# Designing a minibinder for a green algal AHSA1-like protein

The target is the Activator of Hsp90 ATPase AHSA1-like N-terminal domain-containing protein from Chlorophyta.

Target sequence: MAKWCEKDPRWVVADREDGSNVNGWHWEEKNKVAWSRARLADLLEGLESPQEEGVGAQITGVTDLTGEALLTIRKGNKKFAVFDLTLTLAWAGRCGEESNEVKGEVKITEFASTNEEDEYHFEVSATGTGKEQDQLKQTVKRMRPAILKQLAVFVAEINQLQQ

Starting binder: NELERLERRMRRVRERYREVREILREAERSGGSKEIIELYQQALRILERRLARLERQYEEAKRQ

Co-folded model of the target and the binder:
């Protein structure tokens, strides 16, 4: 049984029962980016714009989440997370039942634990150019309040996570 | 206005930084594990980077 190495935790009575004590494992459990991505997907996927004259769009999922999100840090009886994230959502929409589907993204930056909702920055883009793309980008921009409502749920939840 | 908004953001980041730093100091005094100390140090680095970004934005806004 030759699982020794020099820089890692030493031997072992403990071999290795062991993996739970590895610094990387502790960082991953306290680093909540994977949890955040999954939860944001649950909260945001399927969110629909109001339908107006056959024009509508839907969030189809989370395409990227980067940055850092750490477990709630306790001071006395208070819990809070420290996070600074960049979130990318996919959307798809149509300007009528006979039109082609248009796809795009919402990029959300300044999504940080120290910011308030009006400080998050939204950038809406569409694949391709044209009148339909411009109209659907405006439709998706009007989803900001609905998206913010779901982000508020996420913020409340991450601040209550247990270590 | 933009300067006032940036000042509020910086104040919030500084307040959170102080809170985490005090938690880190307590962990160090009480012999907290290396893993926990590193977690709080990472949280401080996140906050330092955000504060630095806000300070640059503030100085740019002042020049306009």
């Amino acid at each position: 049984m030759a699982k020794w190495c020099e820089k890692d935790p030493r031997w072992v009575v403990a071999d290795r029962e062991d993996g739970s004590n590895v610094n990387g494992w502790h960082w991953e459990e306290k680093n909540k980016v994977a949890w955040s991505r999954a939860r944001l997907a649950d909260l945001l996927e399927g969110l629909e714009s109001p339908q107006e004259e056959g024009v509508g769009a839907q969030i189809t999922g989370v395409t990227d989440l980067t940055g850092e999100a750490l477990l709630t840090i306790r001071k006395g009886n208070k819990k809070f997370a420290v996070f600074d994230l960049t979130l990318t959502l996919a959307w798809a929409g149509r300007c009528g039942e006979e039109s082609n589907e248009v796809k795009g993204e919402v990029k959300i930056t300044e999504f940080a634990s120290t910011n308030e909702e009006d400080e998050y920055h939204f950038e809406v883009s569409a694949t391709g150019t044209g009148k339909e793309q411009d109209q659907l980008k405006q439709t998706v921009k009007r989803m900001r309040p609905a998206i913010l409502k779901q982000l508020a749920v996420f913020v409340a939840e991450i601040n209550q996570l247990q270590q | 206005n933009e300067l006032e908004r940036l000042e509020r953001r910086m104040r919030r980041v500084r307040e959170r930084y102080r809170e985490v730093r005090e938690i880190l100091r307590e962990a160090e005094r009480s012999g907290g594990s290396k893993e926990i100390i590193e977690l709080y140090q990472q949280a401080l680095r996140i906050l330092e980077r955000r504060l630095a970004r806000l300070e640059r934005q503030y100085e740019e806004a002042k020049r306009q």

All structures and binding effects described here are computed, not measured.

## Round 1

Imagine a binder that differs from the starting design only by Arg9Met/Ile36Leu. How would its affinity compare?

Predicted affinity is higher, making this the best design so far. On the binder's first helix, Met9 gives up arginine's salt bridge to target Glu119 but still rests against that residue, so the charge appears dispensable. On the second helix, Leu36 only grazes target Lys30, as isoleucine does. These contacts do not explain the gain.

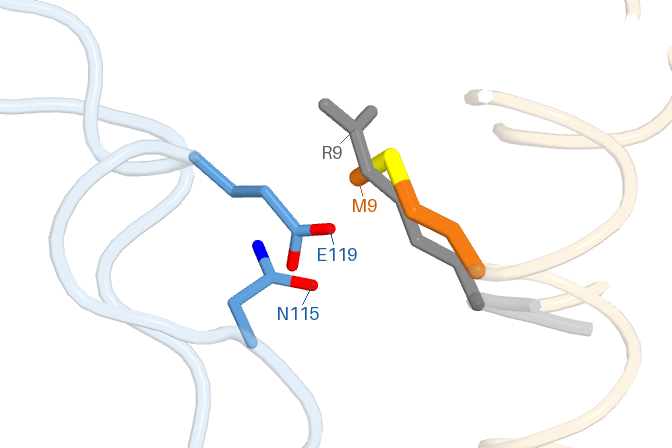
Arg9Met beside target Asn115 and Glu119, with the old side chain gray, the new one orange and target residues blue. Only one of the repeated predictions is pictured each time, with dashes for its possible hydrogen bonds; the text follows the consensus of the predictions, so the two can differ.

## Round 2

Does binding get better or worse with Lys34Phe/Ala43Trp?

Far worse, by prediction, and the variant cannot be placed reliably on the target. Before the swaps, binder Lys34 has no lasting contact, while Ala43, also on the second helix, sits against Val82 in a target strand. Tryptophan probably cannot fit there, although neither swap is tested alone.

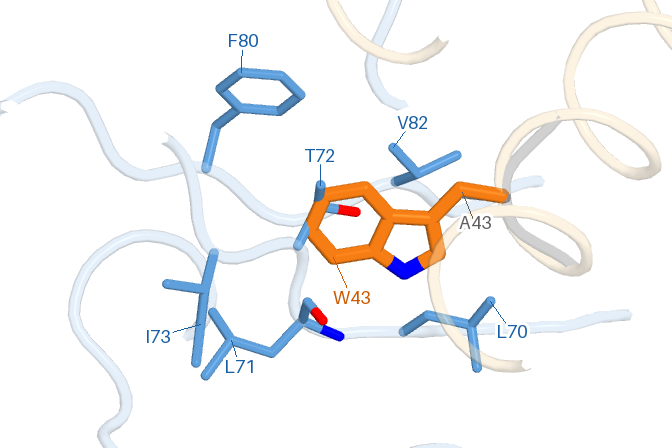
Ala43Trp, laid onto the earlier design's pose, near target Leu70, Thr72, Phe80 and Val82.

## Round 3

If Arg12Lys/Tyr40Phe went into the binder, would the complex be more or less stable?

It is predicted to be much less stable. On the binder's first helix, Arg12 hydrogen-bonds to the backbone of target Thr114 and forms salt bridges with target Glu116 and Glu119. Lysine, lacking arginine's branched tip, keeps only the Glu119 bridge. On the second helix, Phe40 lacks tyrosine's hydroxyl and loses the hydrogen bond to the backbone of target Ile73. The binder also shifts, and either swap could be responsible.

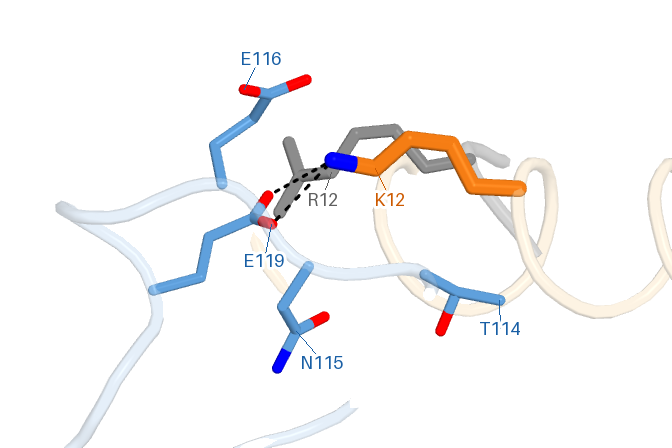
Arg12Lys beside target Thr114, Glu116 and Glu119.

## Round 4

Picture the best design so far with Arg12His/Glu35Phe. How would its affinity compare?

Computed affinity is far lower. The shorter His12 merely brushes target Thr114 and Glu119, losing arginine's bonds. The binder moves, and Phe35 on its second helix meets target Trp25. With both replacements of binder Arg12 accompanying large drops, its polar network looks important.

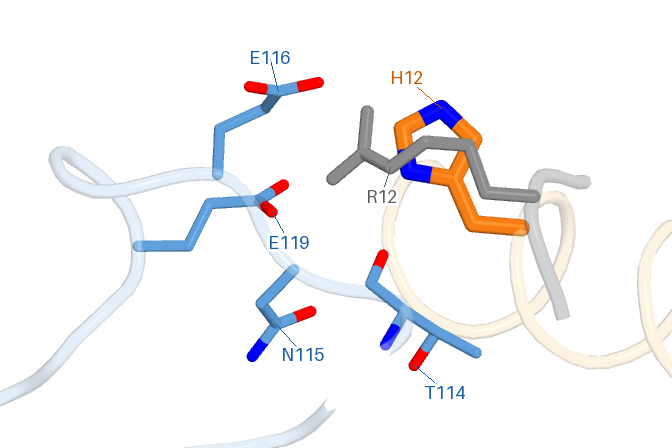
Arg12His beside target Thr114, Glu116 and Glu119.

## Round 5

Is binding better or worse with Lys34Trp/Arg49Asn?

Most likely neither, the prediction says, so the round 1 design stays. In a shifted pose, binder Trp34 reaches target Trp4, while Asn49, further along the second helix, loses arginine's salt bridge to target Glu68. The effects may cancel or both be small. Tolerance of a large ring at binder position 34 also points toward Ala43Trp as the trouble in round 2.

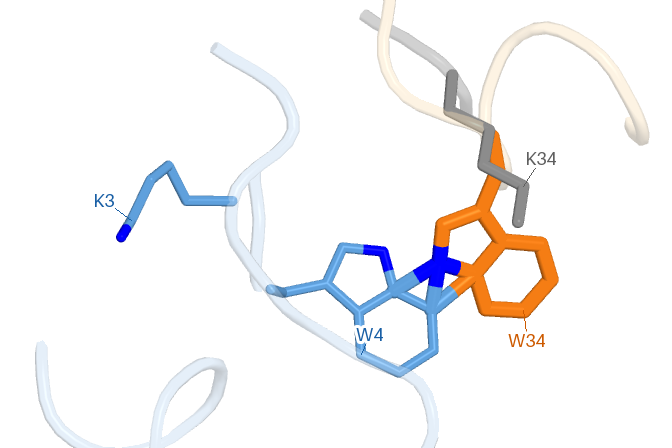
Lys34Trp near target Lys3 and Trp4.

## Round 6

Would Tyr40Gln/Arg50His make the complex more or less stable?

More stable, as modelled, and this becomes the best design so far. Binder Gln40 hydrogen-bonds to target Thr72, replacing tyrosine's packing and its bond to target Ile73. Further along the second helix, His50 trades arginine's salt bridges to target Asp84 and Glu110 for a hydrogen bond to Glu110, still touching Asp84.

As the binder settles differently, its Arg5 bonds to the backbone of target Glu119 and its Arg53 gains a salt bridge to target Glu110. The smaller polar side chains may allow a better overall fit, but neither can be credited alone.

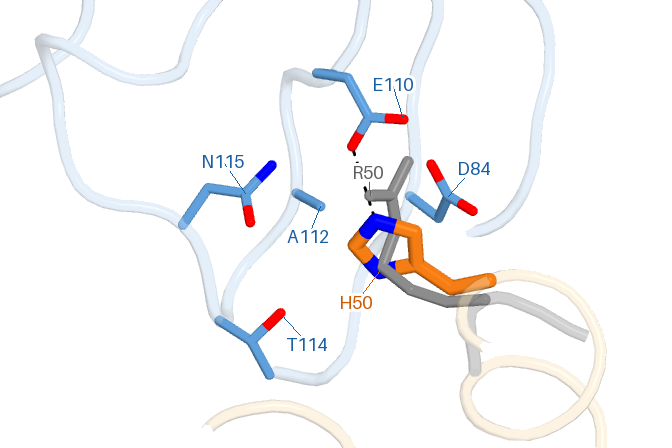
Arg50His beside target Asp84, Glu110 and Ala112.

## Round 7

Suppose this new best design takes Arg16Phe/Arg49Lys. How would its affinity compare?

Predicted affinity is roughly unchanged, and the swaps are set aside. On the binder's first helix, Phe16 keeps arginine's contacts with target Phe80 and Thr114 and adds Val82, suggesting that this position supplies packing more than charge. Binder Lys49 preserves the salt bridge to target Glu68.

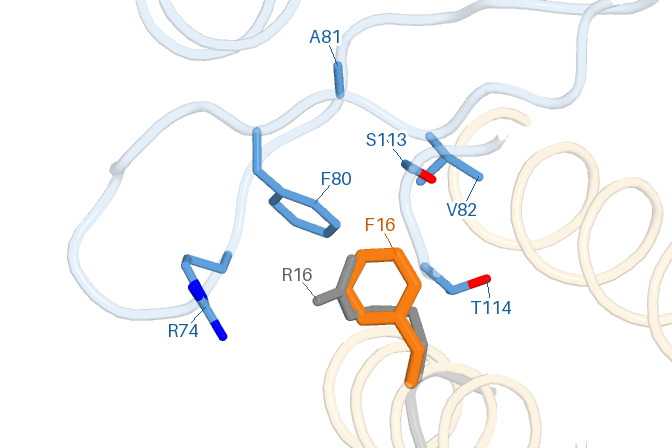
Arg16Phe beside target Phe80, Val82 and Thr114.

## Round 8

Does Ile23Thr/Gln42Tyr improve or weaken binding?

Neither is expected. On the binder's first helix, the smaller Thr23 loses isoleucine's packing against target Arg74 and Phe80. On the second, Tyr42 keeps glutamine's contacts with target Trp27 and Leu70, reaches Trp25 and hydrogen-bonds to Glu68. The pose changes, and gains on one helix may offset losses on the other.

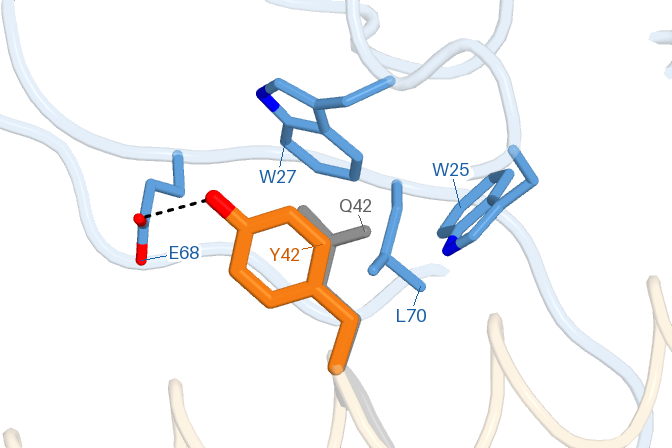
Gln42Tyr near target Trp25, Trp27, Glu68 and Leu70, with the old binder laid onto the new pose.

## Round 9

With Ile23Leu/Leu39Met in the binder, is the complex more or less stable?

Its computed stability is about equal. Binder Leu23 covers target Arg74 and Phe80 as isoleucine does. On the second helix, Met39 stays against target Lys30 but leaves Leu70, and neighbouring binder Gln40 loses its bond to target Thr72. Both swaps preserve hydrophobic character, which may be why they are tolerated.

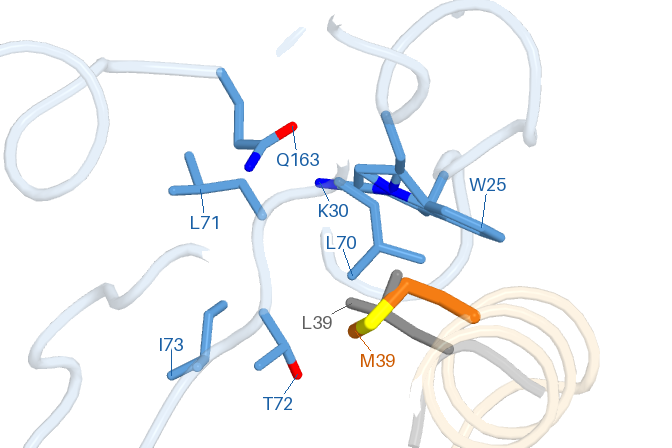
Leu39Met near target Lys30, Leu70 and Thr72.

## Round 10

Imagine changing the best design so far by Glu35Arg/Arg49Leu. What happens to affinity?

It is predicted to remain comparable. Binder position 35 moves from target Trp25 to His26 and brings a positive charge near target Lys30. Binder Leu49 cannot form the salt bridge to target Glu68. As in round 5, that bridge seems expendable.

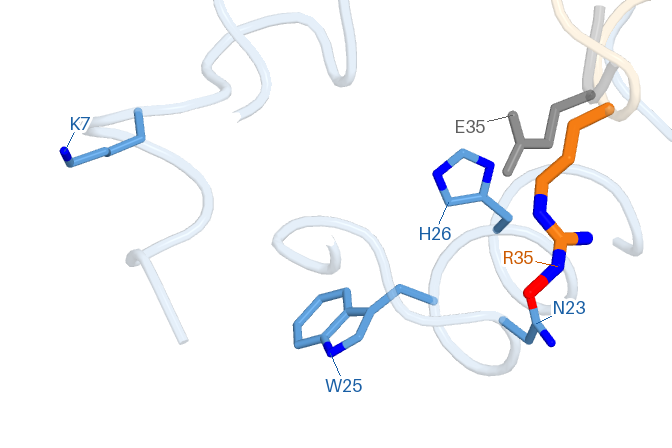
Glu35Arg near target Trp25 and His26.

## Round 11

Does binding get worse or better with Leu36Gln/Gln40Glu?

Most likely neither, according to the calculation. Binder position 36 has no persistent contact with either side chain. Binder Glu40 rests on target Thr72 and exchanges glutamine's hydrogen bond there for one to the backbone of target Ile73, apparently an even trade along this strand.

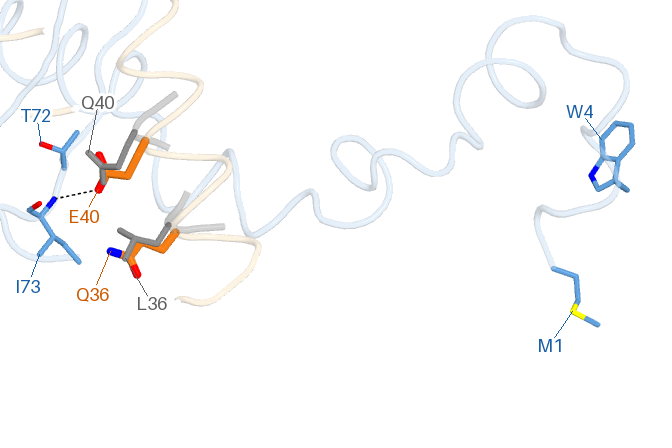
Leu36Gln/Gln40Glu with target Met1, Trp4, Thr72 and Ile73.

## Round 12

If the binder carried Leu36Phe/Leu47Val, would the complex gain or lose stability?

It is modelled as about equally stable. Binder Phe36 reaches target Trp25, which leucine does not. Also on the second helix, the shorter Val47 nearly loses touch with target Val82, while binder Ala43 picks up target Leu70. Hydrophobic contact seems redistributed with little net effect.

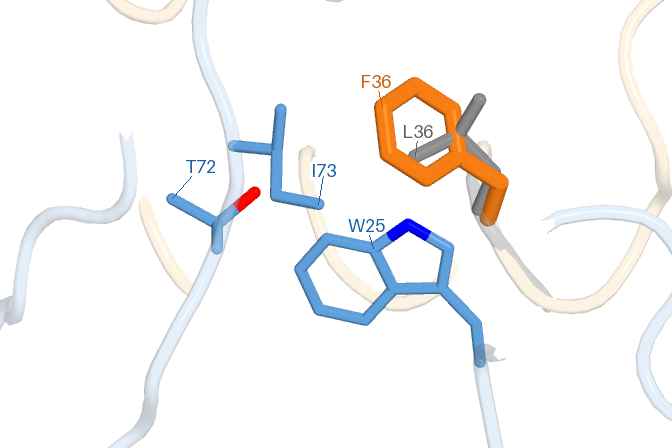
Leu36Phe near target Trp25, Thr72 and Ile73, with the old binder laid onto the new pose.

## Round 13

Consider a version differing only by Leu36Met/Arg49Lys. How would its affinity compare?

Expected affinity is much the same. Binder Met36, like leucine, finds no regular partner, and Lys49 supplies the positive charge that pairs with target Glu68. These conservative swaps leave the contacts essentially intact.

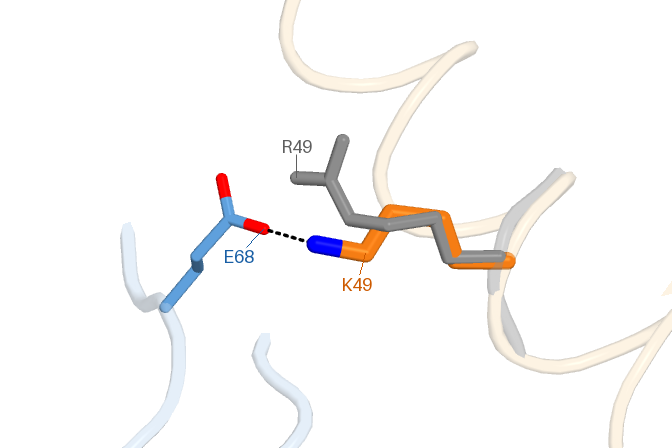
Arg49Lys beside target Glu68.

## Round 14

Is binding better or worse with Ala43Arg/Leu47Met?

Worse, the prediction indicates. Binder Arg43 extends beyond alanine's partner, target Val82, to target Leu70 and Phe80, bonding to the latter's backbone. Binder Met47 keeps leucine's contact with target Val82. The pose shifts, and fitting a long, charged side chain into this hydrophobic patch probably costs more than the added contacts return, though Met47 may contribute.

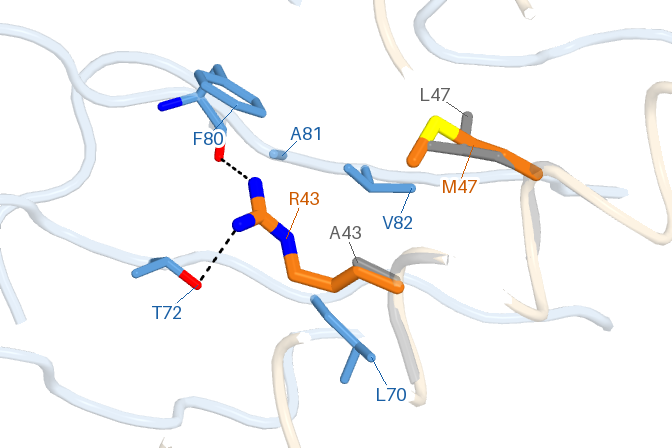
Ala43Arg/Leu47Met near target Leu70, Phe80 and Val82, with the old binder laid onto the new pose.

## Round 15

Would Ile23Leu/His50Tyr leave the complex more or less stable?

About equally stable, by prediction. Binder Leu23 again preserves isoleucine's packing. Binder Tyr50 keeps histidine's contacts with target Asp84 and Glu110, touches Ala112 and hydrogen-bonds to Asn115. However, salt bridges from binder Arg12 to target Glu116 and from binder Arg53 to target Glu110 disappear, perhaps cancelling the gains.

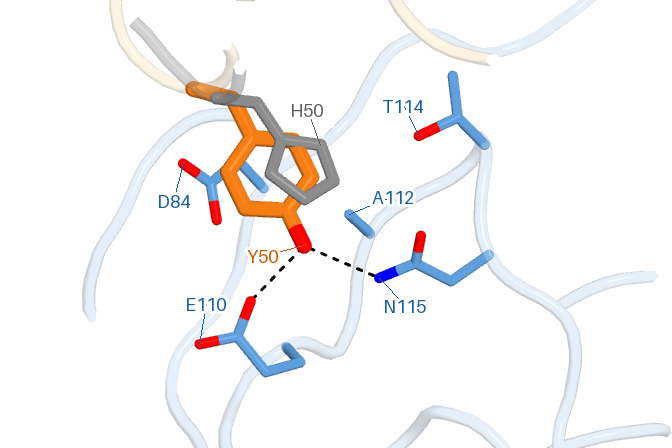
His50Tyr beside target Asp84, Glu110, Ala112 and Asn115.

## Round 16

Picture the best design so far with Arg16Phe/Gln57Asn. Where would its affinity stand?

Computed affinity is comparable. This time binder Phe16 holds target Thr114 but loses Phe80, so the ring's broader packing in round 7 looks unreliable. Binder position 57 only skims target Glu110 with either amide, and probably matters little here.

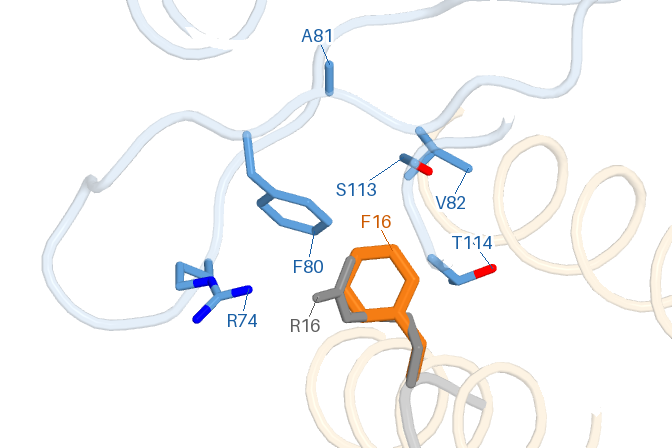
Arg16Phe near target Phe80, Val82 and Thr114.

## Round 17

With Arg5Asn/Ala43Val, does the binder hold the target more tightly or more loosely?

Most likely neither, as modelled. On the binder's first helix, Asn5 loses arginine's hold on target Glu119. Binder Val43 touches target Thr72 as well as Val82, but binder Val20 and Ile23 leave target Phe80, and binder Leu39 leaves target Leu70. Valine seems to fit, possibly at the expense of nearby packing.

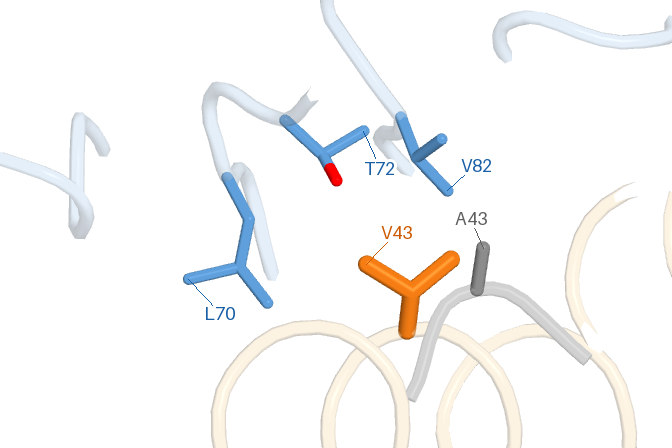
Ala43Val beside target Leu70, Thr72 and Val82.

## Round 18

If Glu19Lys/Arg53Lys went into the binder, would the complex be more or less stable?

It is predicted to be less stable. On the binder's first helix, Lys19 replaces a salt bridge to target Arg74 with a meeting of like charges. On the second, Lys53 keeps the bridge to target Asp84 but loses the one to Glu110. Either change could account for the decline.

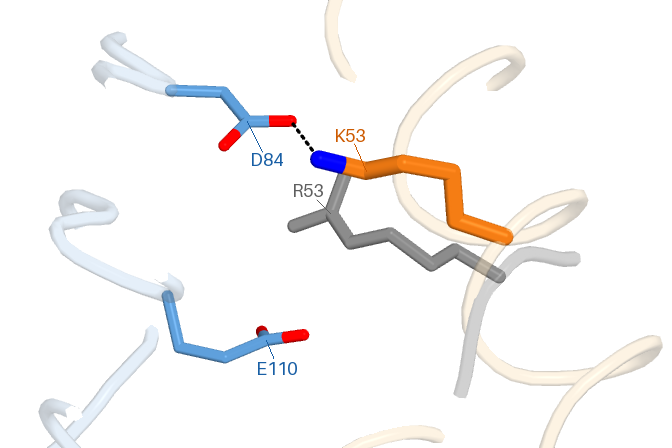
Arg53Lys beside target Asp84 and Glu110.

## What this target wants from a binder

The overall best is the round 6 design, carrying Arg9Met/Ile36Leu/Tyr40Gln/Arg50His and predicted to bind far better than the start.

Final binder: NELERLERMMRRVRERYREVREILREAERSGGSKELIELQQQALRILERHLARLERQYEEAKRQ

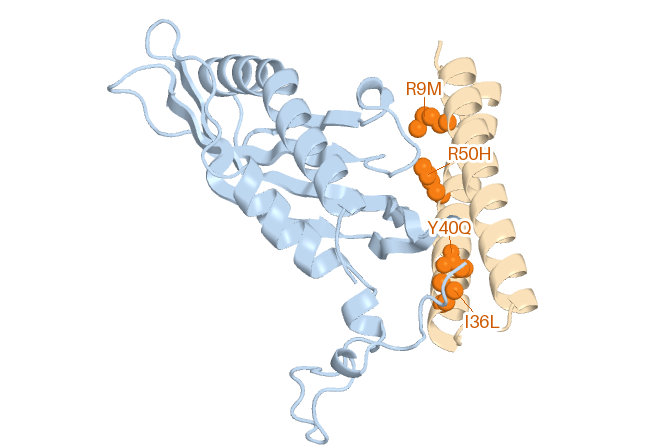
The final complex, with the target pale blue, the binder pale orange and side chains that differ from the start as orange spheres.

The predictions favor a hydrophobic centre, with binder Val20, Ile23, Leu39, Ala43, Ile46 and Leu47 covering the target's strands around Leu70, Phe80 and Val82. Binder position 43 appears to need a small side chain, alanine or valine.

Around that centre, they favor complementary charges: binder Arg12 against target Glu116, Glu119 and the Thr114 backbone, binder Glu19 opposite target Arg74, and binder Arg53 spanning target Asp84 and Glu110. The binder's polar Gln40 and His50 are favored as a pair, as are its Met9 and Leu36, while its positions 16, 36 and 49 accept varied chemistry.

Because the swaps come in pairs, individual preferences remain inferences. Within that limit, the predictions favor binders that avoid replacing Arg12, putting bulk or charge at position 43, or combining a positive charge at position 19 with lysine at 53.